# Design review: a nanobody on the helical face of a DUF3077 domain

## The site and the starting nanobody

A tyrosine gives this site its character. It lies on a helix of the target, a DUF3077 domain-containing protein from unclassified Candidatus Accumulibacter, and offers an aromatic ring and a polar hydroxyl in the same place. Around it are a phenylalanine-rich patch, a helix lined with small alanines, and a loop carrying a methionine and a glutamate.

Target sequence: MTTTATSFNYPSAAAPVYSIAEGASLGDLSDMLSARLAHLDAILAMTHGEAGEAFRTFRSDTQDTYLWGCRQLATECRELFEQVAARASHGTK

Starting nanobody sequence: QVQLVESGGGLVQAGGSLRLSCAASGFTFPIPNAAWYRQAPGKEREWVAAIFELIGEEKYADSVKGRFTISRDNAKNTVYLQMNSLKPEDTAVYYCYVVDFGGYWGQGTQVTVSA

A model of the two together, with the target as the first chain:
Amino acid sequence: MTTTATSFNYPSAAAPVYSIAEGASLGDLSDMLSARLAHLDAILAMTHGEAGEAFRTFRSDTQDTYLWGCRQLATECRELFEQVAARASHGTK
Amino acid sequence: QVQLVESGGGLVQAGGSLRLSCAASGFTFPIPNAAWYRQAPGKEREWVAAIFELIGEEKYADSVKGRFTISRDNAKNTVYLQMNSLKPEDTAVYYCYVVDFGGYWGQGTQVTVSA
Repeated sequence: MTTTATSFNYPSAAAPVYSIAEGASLGDLSDMLSARLAHLDAILAMTHGEAGEAFRTFRSDTQDTYLWGCRQLATECRELFEQVAARASHGTK
Repeated sequence: QVQLVESGGGLVQAGGSLRLSCAASGFTFPIPNAAWYRQAPGKEREWVAAIFELIGEEKYADSVKGRFTISRDNAKNTVYLQMNSLKPEDTAVYYCYVVDFGGYWGQGTQVTVSA
């Protein structure tokens, strides 16, 4: 932890803090999308069913914060997918 | 392919300690979440300890709080369960659970605690 660290608020209608680089290659974007989907799958798998028993013992606000983080990751996956699709329709790099 | 290798089980007297390891290989990405479960004869499998990386939290079943510690070594893709002050009721097959595009259970390692 650093005293200068910025608490990242999930970007919304306000101006974005970061974005996908214009020059990112199709391959790099595809690799990142795959990694983000694997990460999202892993953190969601322990929120339901038998694997979710531990998660259900957190206070409700902790569960909510966790699921909000999962939603942010899903939004990033959607953004990456749109960039991959856009580059694929205009030719590959 | 994903492989999980559990080790560290065995026979121990009540009050003793064991350290279980779950080494993961073939995973595409670091393990973000992991858990240990156990199943005693004739009982349902139950969770024992879990790590939730996204929020930096560990959770323990009430029956093991203060005695068991879950940890991991990301460089080795290995999850540990340190079990102290073992009781006969801790006797069970212990399983690790890890996720990488699907949930993976280890084969189980037997822990037997004698009175």

Nanobody residues are numbered sequentially along the chain shown, not by an antibody scheme.

The tyrosine is Tyr66 of the target. In the starting design, the binder's Asn33 in CDR1 hydrogen-bonded to it, while Phe52, Leu54 and Ile55 in CDR2 packed against it. Phe52 also reached the target's Met46, Ala54, Phe55 and Phe58. Elsewhere, the binder's Phe29 lay against the alanine-lined helix, CDR3 approached the target's Asp41, and the framework residue Arg45 formed a salt bridge with the target's Glu50.

The structures and effects described here all come from computational prediction, not measurement, and real binding may differ.

## CDR1 and CDR2 against the alanines and aromatics

The first candidate combined phenylalanine 29 to tyrosine with isoleucine 55 to phenylalanine, and was a far poorer predicted binder than the starting design, which stayed the reference. Phe29 had packed on the target's Ser34, Ala35 and Ala38, and Ile55 on Phe58 and Tyr66. Neither replacement settled into a reliable predicted position. The added bulk at 55 may have fitted badly, but the pair cannot be separated.

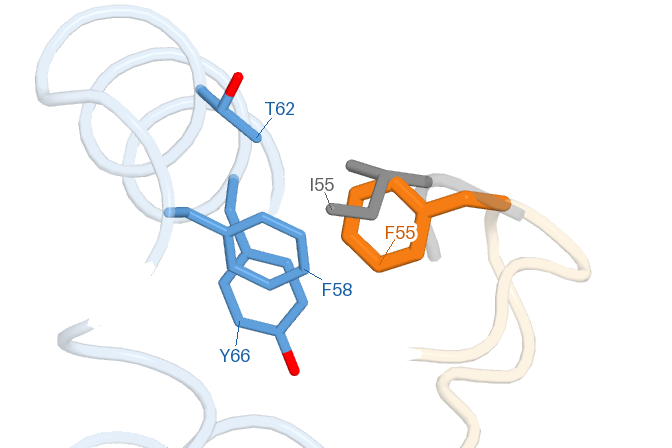
Isoleucine 55 to phenylalanine, with the old side chain in gray, the new one in orange and the target's Phe58, Thr62 and Tyr66 in blue. Here and below, any dashes link polar atoms that lie close in one sampled model; the description keeps to bonds found in a majority of the models.

Phenylalanine 52 to arginine came together with phenylalanine 101 to tryptophan. The pair was predicted to impair binding severely, so the reference was unchanged. Phe52 had filled the space between the target's Met46, Ala54, Phe55, Phe58 and Tyr66, while Phe101 in CDR3 had packed on Leu37 and Ala38 and hydrogen-bonded through its backbone to Asp41. The model placed neither new residue with confidence. A charged arginine probably suits that largely apolar pocket poorly; the tryptophan's share is unknown.

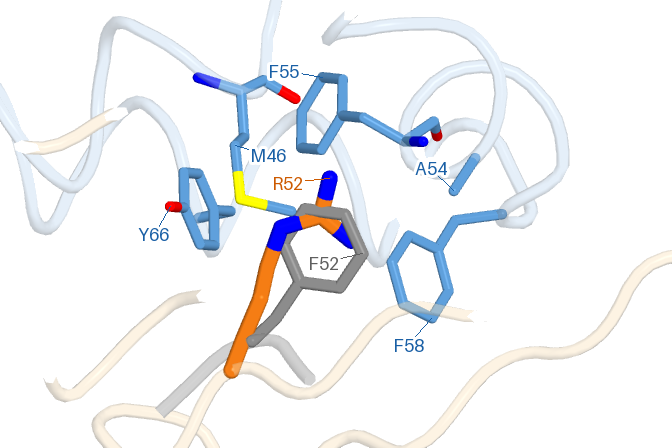
Phenylalanine 52 to arginine, laid onto the earlier design's pose, with the target's Met46, Ala54, Phe55, Phe58 and Tyr66.

## The CDR3 tip beside Asp41

Valine 99 to glycine and aspartate 100 to methionine were made together, and the candidate was a better predicted binder; it became the reference. Val99 had packed on the target's Asp41, Ala42 and Ala45, whereas Gly99 made only marginal contact with the two alanines. Asp100 had hardly met Ala38 and Asp41; Met100 now packed on Ala42. Removing a negative charge close to the target's own Asp41 may have helped, though the glycine could also have contributed.

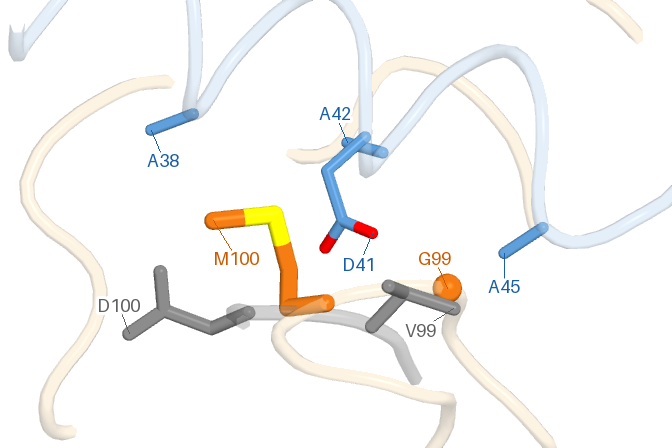
Valine 99 to glycine and aspartate 100 to methionine, with the target's Ala38, Asp41, Ala42 and Ala45.

## Phe29 and Phe52

Against this new reference, phenylalanine 29 to arginine plus phenylalanine 52 to leucine was computed to be strongly unfavorable, and was not kept. Phe29 now packed on the target's Ala38, His39 and Ala42, and Phe52 still held its five-residue pocket. Neither substitute had a trustworthy predicted placement. Arginine brought charge to a mostly apolar contact and leucine gave up an aromatic ring; either could have contributed to the loss.

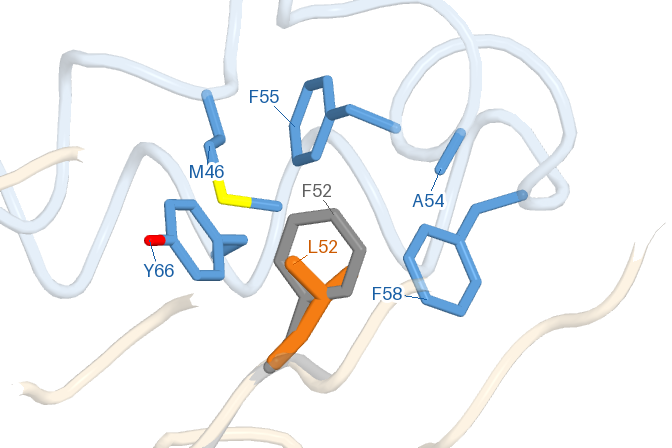
Phenylalanine 52 to leucine, laid onto the earlier design's pose, with the target's Met46, Ala54, Phe55, Phe58 and Tyr66.

Phenylalanine 29 to proline was then joined to phenylalanine 52 to isoleucine, with a large predicted loss, and the reference stood. The same two phenylalanine contacts were at stake, and again the model could not fix the new side chains in place. Both edits replaced a flat aromatic ring with a smaller aliphatic group, which may have filled the space less well.

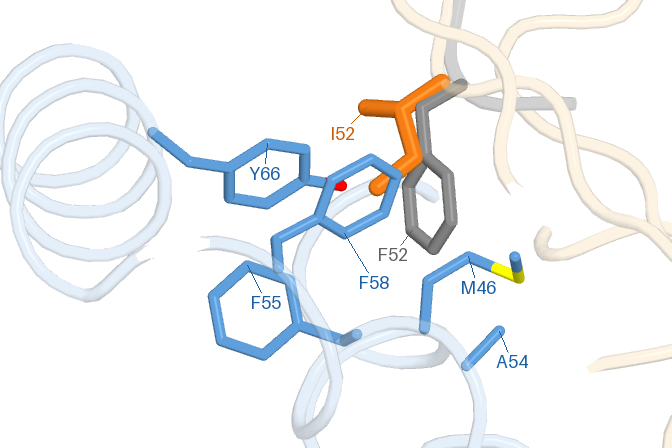
Phenylalanine 52 to isoleucine, with the target's Met46, Ala54, Phe55, Phe58 and Tyr66.

## Loop edges and the Asp41 hydrogen bond

Glycine 56 to arginine, at the CDR2 edge, was paired with phenylalanine 101 to methionine in CDR3. This was predicted to be neutral, and the reference was retained. Residue 56 had no steady target contact before or after. At 101, the hydrogen bond to the target's Asp41 came from the binder's backbone, and methionine kept it. That may be why the side-chain change cost so little.

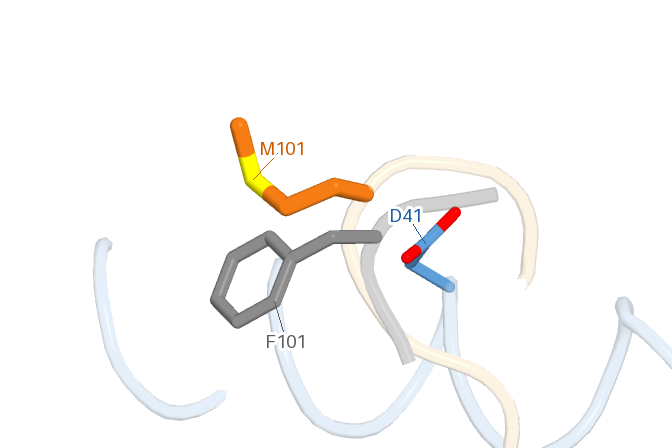
Phenylalanine 101 to methionine, with the target's Asp41.

Alanine 35 to glycine in CDR1 and glutamate 53 to valine in CDR2 left predicted binding essentially unchanged, and neither was carried forward. Residue 35 grazed the target's Met46 in both versions, and residue 53 had no lasting contact in either. Nearby, the side chain of the binder's Tyr37 moved its hydrogen bond from the backbone of the target's Glu50 to that of Ala51. The edited positions were simply peripheral, which fits the flat result.

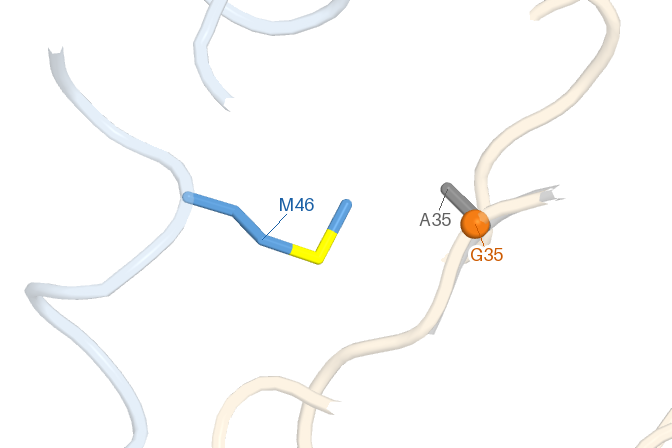
Alanine 35 to glycine, with the target's Met46.

Proline 32 to leucine and glycine 99 to alanine together gave a candidate on a par with the reference, which was kept. Pro32 had packed on the target's Ala42 and Ile43; Leu32 packed on His39 and Ile43. Ala99 gained a firmer contact with Ala42, but Phe29 lost His39 and Ala42. The backbone hydrogen bond to Asp41 passed from Phe101 to Gly102. These gains and losses may have roughly cancelled.

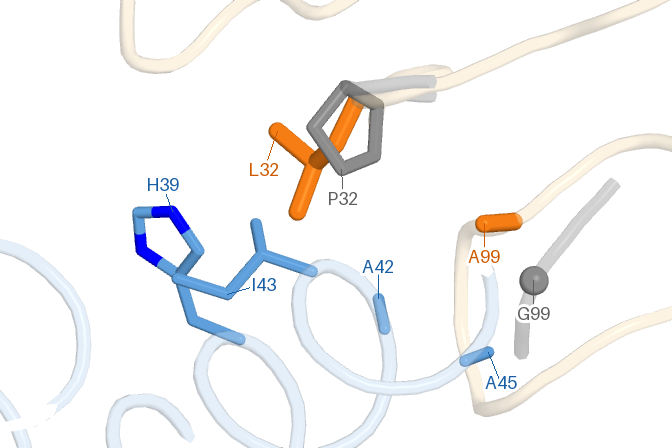
Proline 32 to leucine and glycine 99 to alanine, with the target's His39, Ala42, Ile43 and Ala45.

## Around Tyr66

Isoleucine 55 to valine was combined with tyrosine 97 to tryptophan, and the pair was predicted to be deleterious; the reference held. Ile55 had packed on the target's Phe58 and Tyr66. Val55 kept Tyr66 and met Thr62, but lost Phe58. Trp97 kept the contacts of Tyr97 with Met46 and Ala51 and added Ala45. The shorter valine may account for part of the loss, since the tryptophan made more contacts, not fewer.

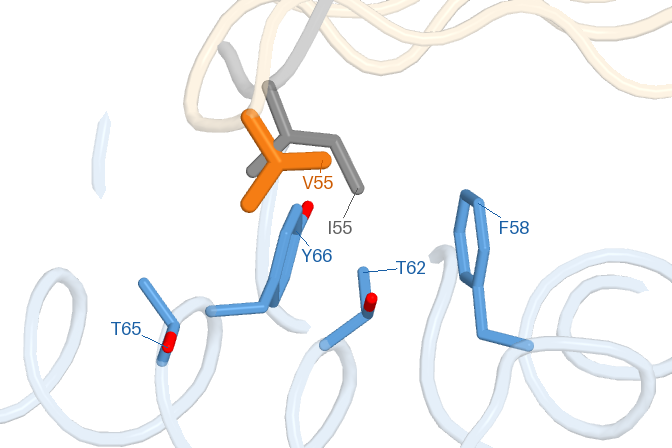
Isoleucine 55 to valine, with the target's Phe58, Thr62, Thr65 and Tyr66.

The next candidate carried phenylalanine 29 to aspartate and asparagine 33 to tryptophan, both in CDR1, and was a much poorer predicted binder. The reference did not change. Asn33 had packed on the target's Met46 and hydrogen-bonded to Tyr66, and Phe29 had covered Ala38, His39 and Ala42. No dependable placement emerged for either new residue. Tryptophan is far larger than asparagine and lacks its amide, while aspartate puts charge where a ring had packed; both are plausible causes.

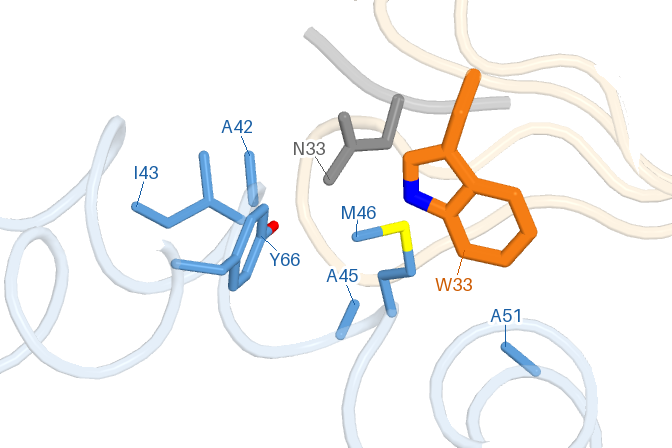
Asparagine 33 to tryptophan, with the target's Ala42, Ile43, Ala45, Met46, Ala51 and Tyr66.

Leucine 54 to valine and glutamate 58 to threonine, both in CDR2, were computed to be favorable as a pair, and the candidate became the new reference. Leu54 had packed on the target's Ile43; Val54 kept that contact and added Tyr66. Residue 58 had no steady contact either way. Tyr97 also gained a side-chain hydrogen bond to the backbone of Ala45. The compact valine may simply have fitted better, although threonine's part was not isolated.

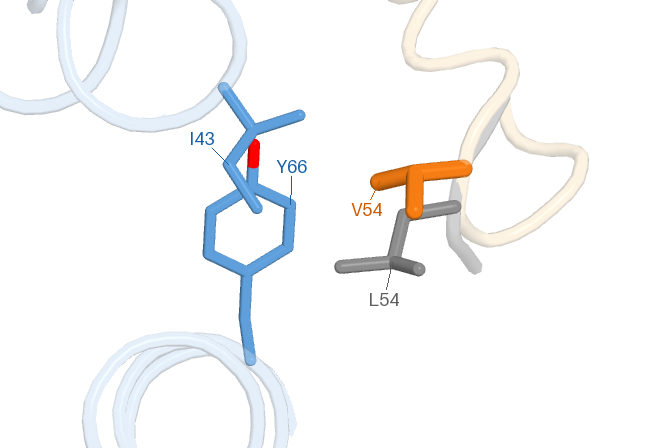
Leucine 54 to valine, with the target's Ile43 and Tyr66.

## Supporting residues in the loops

Glutamate 57 to arginine was tried with phenylalanine 101 to valine, bringing a large predicted loss, and the reference was kept. Glu57 had packed on the target's Phe58, and Phe101 had made its backbone hydrogen bond to Asp41. Neither contact could be traced reliably in the variant. Valine is much smaller than phenylalanine and arginine reverses a charge, but the contacts do not show which mattered.

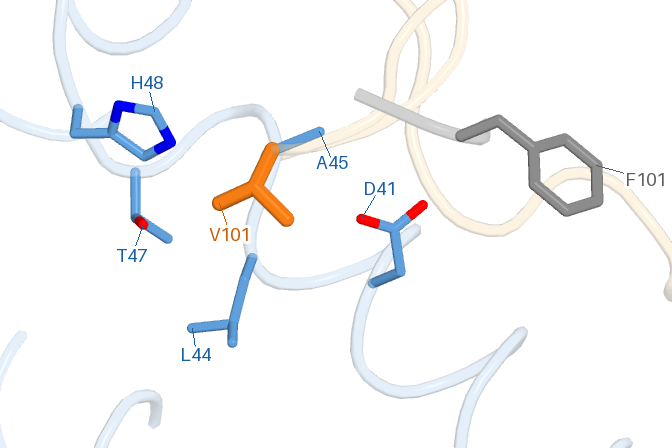
Phenylalanine 101 to valine, laid onto the earlier design's pose, with the target's Asp41, Leu44, Ala45, Thr47 and His48.

Isoleucine 31 to proline in CDR1 and glycine 103 to serine in CDR3 were predicted to improve binding together, and both were carried into the new reference. Neither position steadily touched the target before or after. Around them, Phe29 gained Ala35 and Met100 gained Ala38 and Ala42, while the Tyr97 hydrogen bond to Ala45 and the Gly102 hydrogen bond to Asp41 disappeared. Proline and serine are both less flexible than many alternatives only in the first case, so a stiffer CDR1 is one possible, indirect explanation.

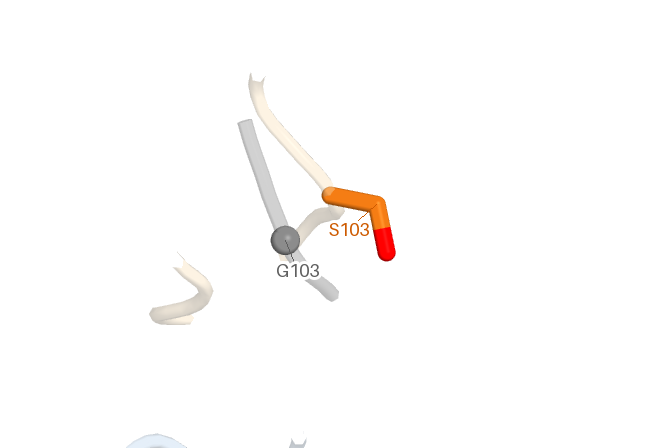
Glycine 103 to serine, with no target residue close enough to be drawn.

## CDR2 and CDR3 over Met46 and the helix

Isoleucine 55 to leucine with glycine 99 to tyrosine was predicted to impair binding, so the reference remained. Leu55 kept the target's Phe58 and Tyr66 and added Thr62. Tyr99 packed on Asp41, Ala42 and Ala45 and hydrogen-bonded to Asp41. Yet Val54 lost Tyr66, and Phe101 lost both Leu37 and its backbone hydrogen bond to Asp41. The bulky tyrosine may have disturbed its neighbors, outweighing its own contacts.

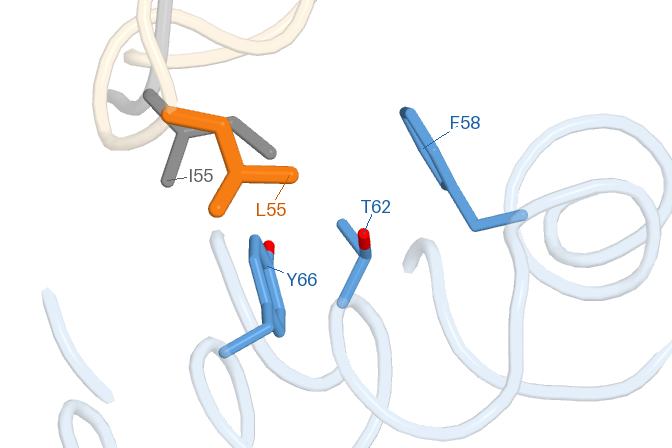
Isoleucine 55 to leucine, with the target's Phe58, Thr62 and Tyr66.

Isoleucine 51 to leucine and tyrosine 97 to arginine made a far poorer predicted binder, and the reference was unchanged. Residue 51 only skimmed the target's Met46 in both versions. Tyr97 had packed on Met46 and Ala51, but Arg97 kept only Ala51. Phe52 lost Tyr66 and Val54 lost Ile43. A charged side chain beside these apolar residues is a likely contributor.

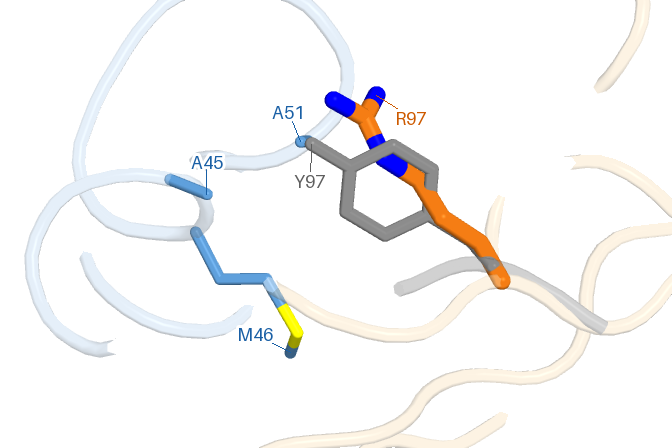
Tyrosine 97 to arginine, with the target's Ala45, Met46 and Ala51.

Tyrosine 97 to alanine and glycine 99 to leucine were computed to be unfavorable together, and were dropped. Ala97 lost the contacts with the target's Met46 and Ala51, while Leu99 gained packing on Ala45. Asn33 exchanged its hydrogen bond to Tyr66 for one to the backbone of Ala42, and Tyr37 lost its hydrogen bond to Glu50. The small alanine probably left space that leucine did not make good.

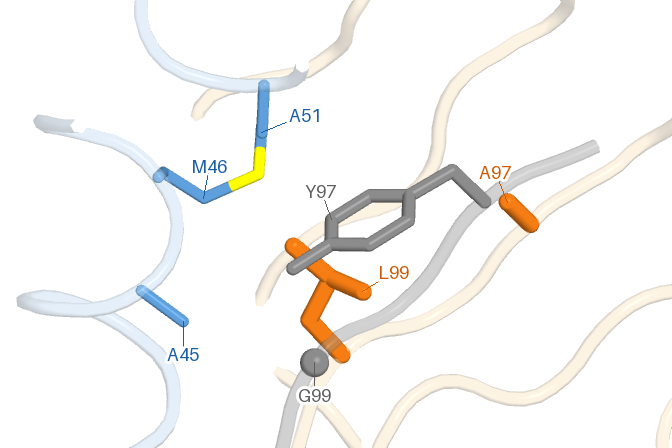
Tyrosine 97 to alanine and glycine 99 to leucine, with the target's Ala45, Met46 and Ala51.

Isoleucine 51 to arginine plus phenylalanine 52 to leucine gave a large predicted loss, leaving the reference in place. Arg51 lost the slight contact with the target's Met46. Leu52 retained Met46, Phe55, Phe58 and Tyr66 but not Ala54, and Ile55 lost Phe58. Leucine's lack of an aromatic ring may have mattered, as may the new charge at 51.

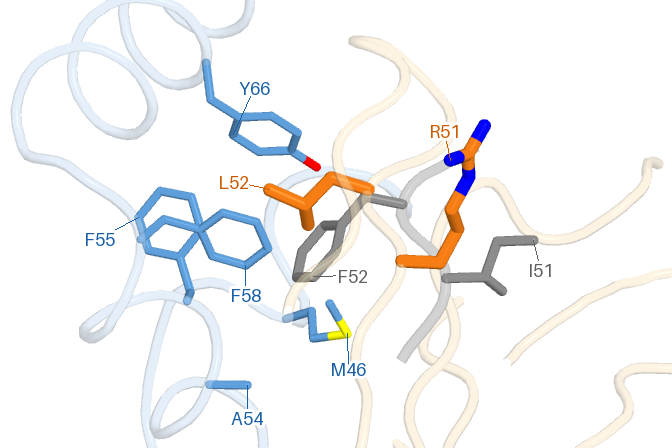
Isoleucine 51 to arginine and phenylalanine 52 to leucine, with the target's Met46, Ala54, Phe55, Phe58 and Tyr66.

Phenylalanine 29 to leucine with phenylalanine 52 to leucine was predicted to be highly deleterious, and the reference stood. Leu29 kept the target's Ala35 but lost Ala38 and His39. Leu52 kept Phe58 and Tyr66 but lost Met46, Ala54 and Phe55. Two smaller, non-aromatic side chains covered less of the site, a plausible reason for the result.

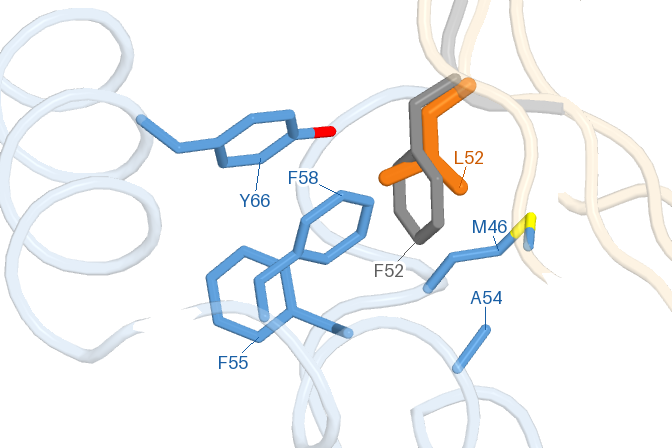
Phenylalanine 52 to leucine, with the target's Met46, Ala54, Phe55, Phe58 and Tyr66.

The best design was therefore the reference set by proline 31 and serine 103, which also carried glycine 99, methionine 100, valine 54 and threonine 58. It was a far better predicted binder than the starting nanobody.

Final nanobody sequence: QVQLVESGGGLVQAGGSLRLSCAASGFTFPPPNAAWYRQAPGKEREWVAAIFEVIGETKYADSVKGRFTISRDNAKNTVYLQMNSLKPEDTAVYYCYVGMFGSYWGQGTQVTVSA

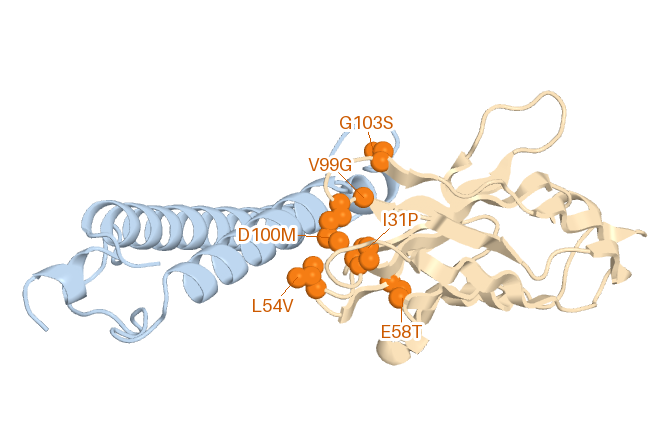
The whole final complex, with the target in pale blue, the binder in pale orange and the side chains that differ from the start as orange spheres.

## What this target wants from a binder

The predictions favor an aromatic anchor at binder position 52, set among the target's Met46, Ala54, Phe55, Phe58 and Tyr66. Arginine, isoleucine and leucine there all accompanied large predicted losses. Phenylalanine was likewise favored at 29, against the alanine-lined helix: tyrosine, arginine, proline, aspartate and leucine all fared much worse. Every one of those candidates carried a second edit, so the cost of each change alone remains uncertain.

Near Tyr66, the favored choices were asparagine at 33, isoleucine at 55 and valine at 54. Phenylalanine, valine and leucine at 55 all appeared in poorer candidates, though never alone. At 97, tyrosine over Met46 and Ala51 was preferred to tryptophan, alanine or arginine, with the same caution.

Beside Asp41, the predictions favor a small residue at 99 and a neutral, flexible methionine at 100. Alanine at 99 was tolerated, while leucine and tyrosine came with losses. Position 101 accepted methionine, but tryptophan and valine appeared in much poorer candidates. The framework contacts to Glu50, including the Arg45 salt bridge, persisted in the final design but were never tested by mutation, so keeping them is prudent rather than proven.

What to avoid, on this evidence, is charge facing the apolar patches and loss of the aromatic rings at 29 and 52. Extra contacts alone are a poor guide: some candidates gained them and were still predicted to bind less well.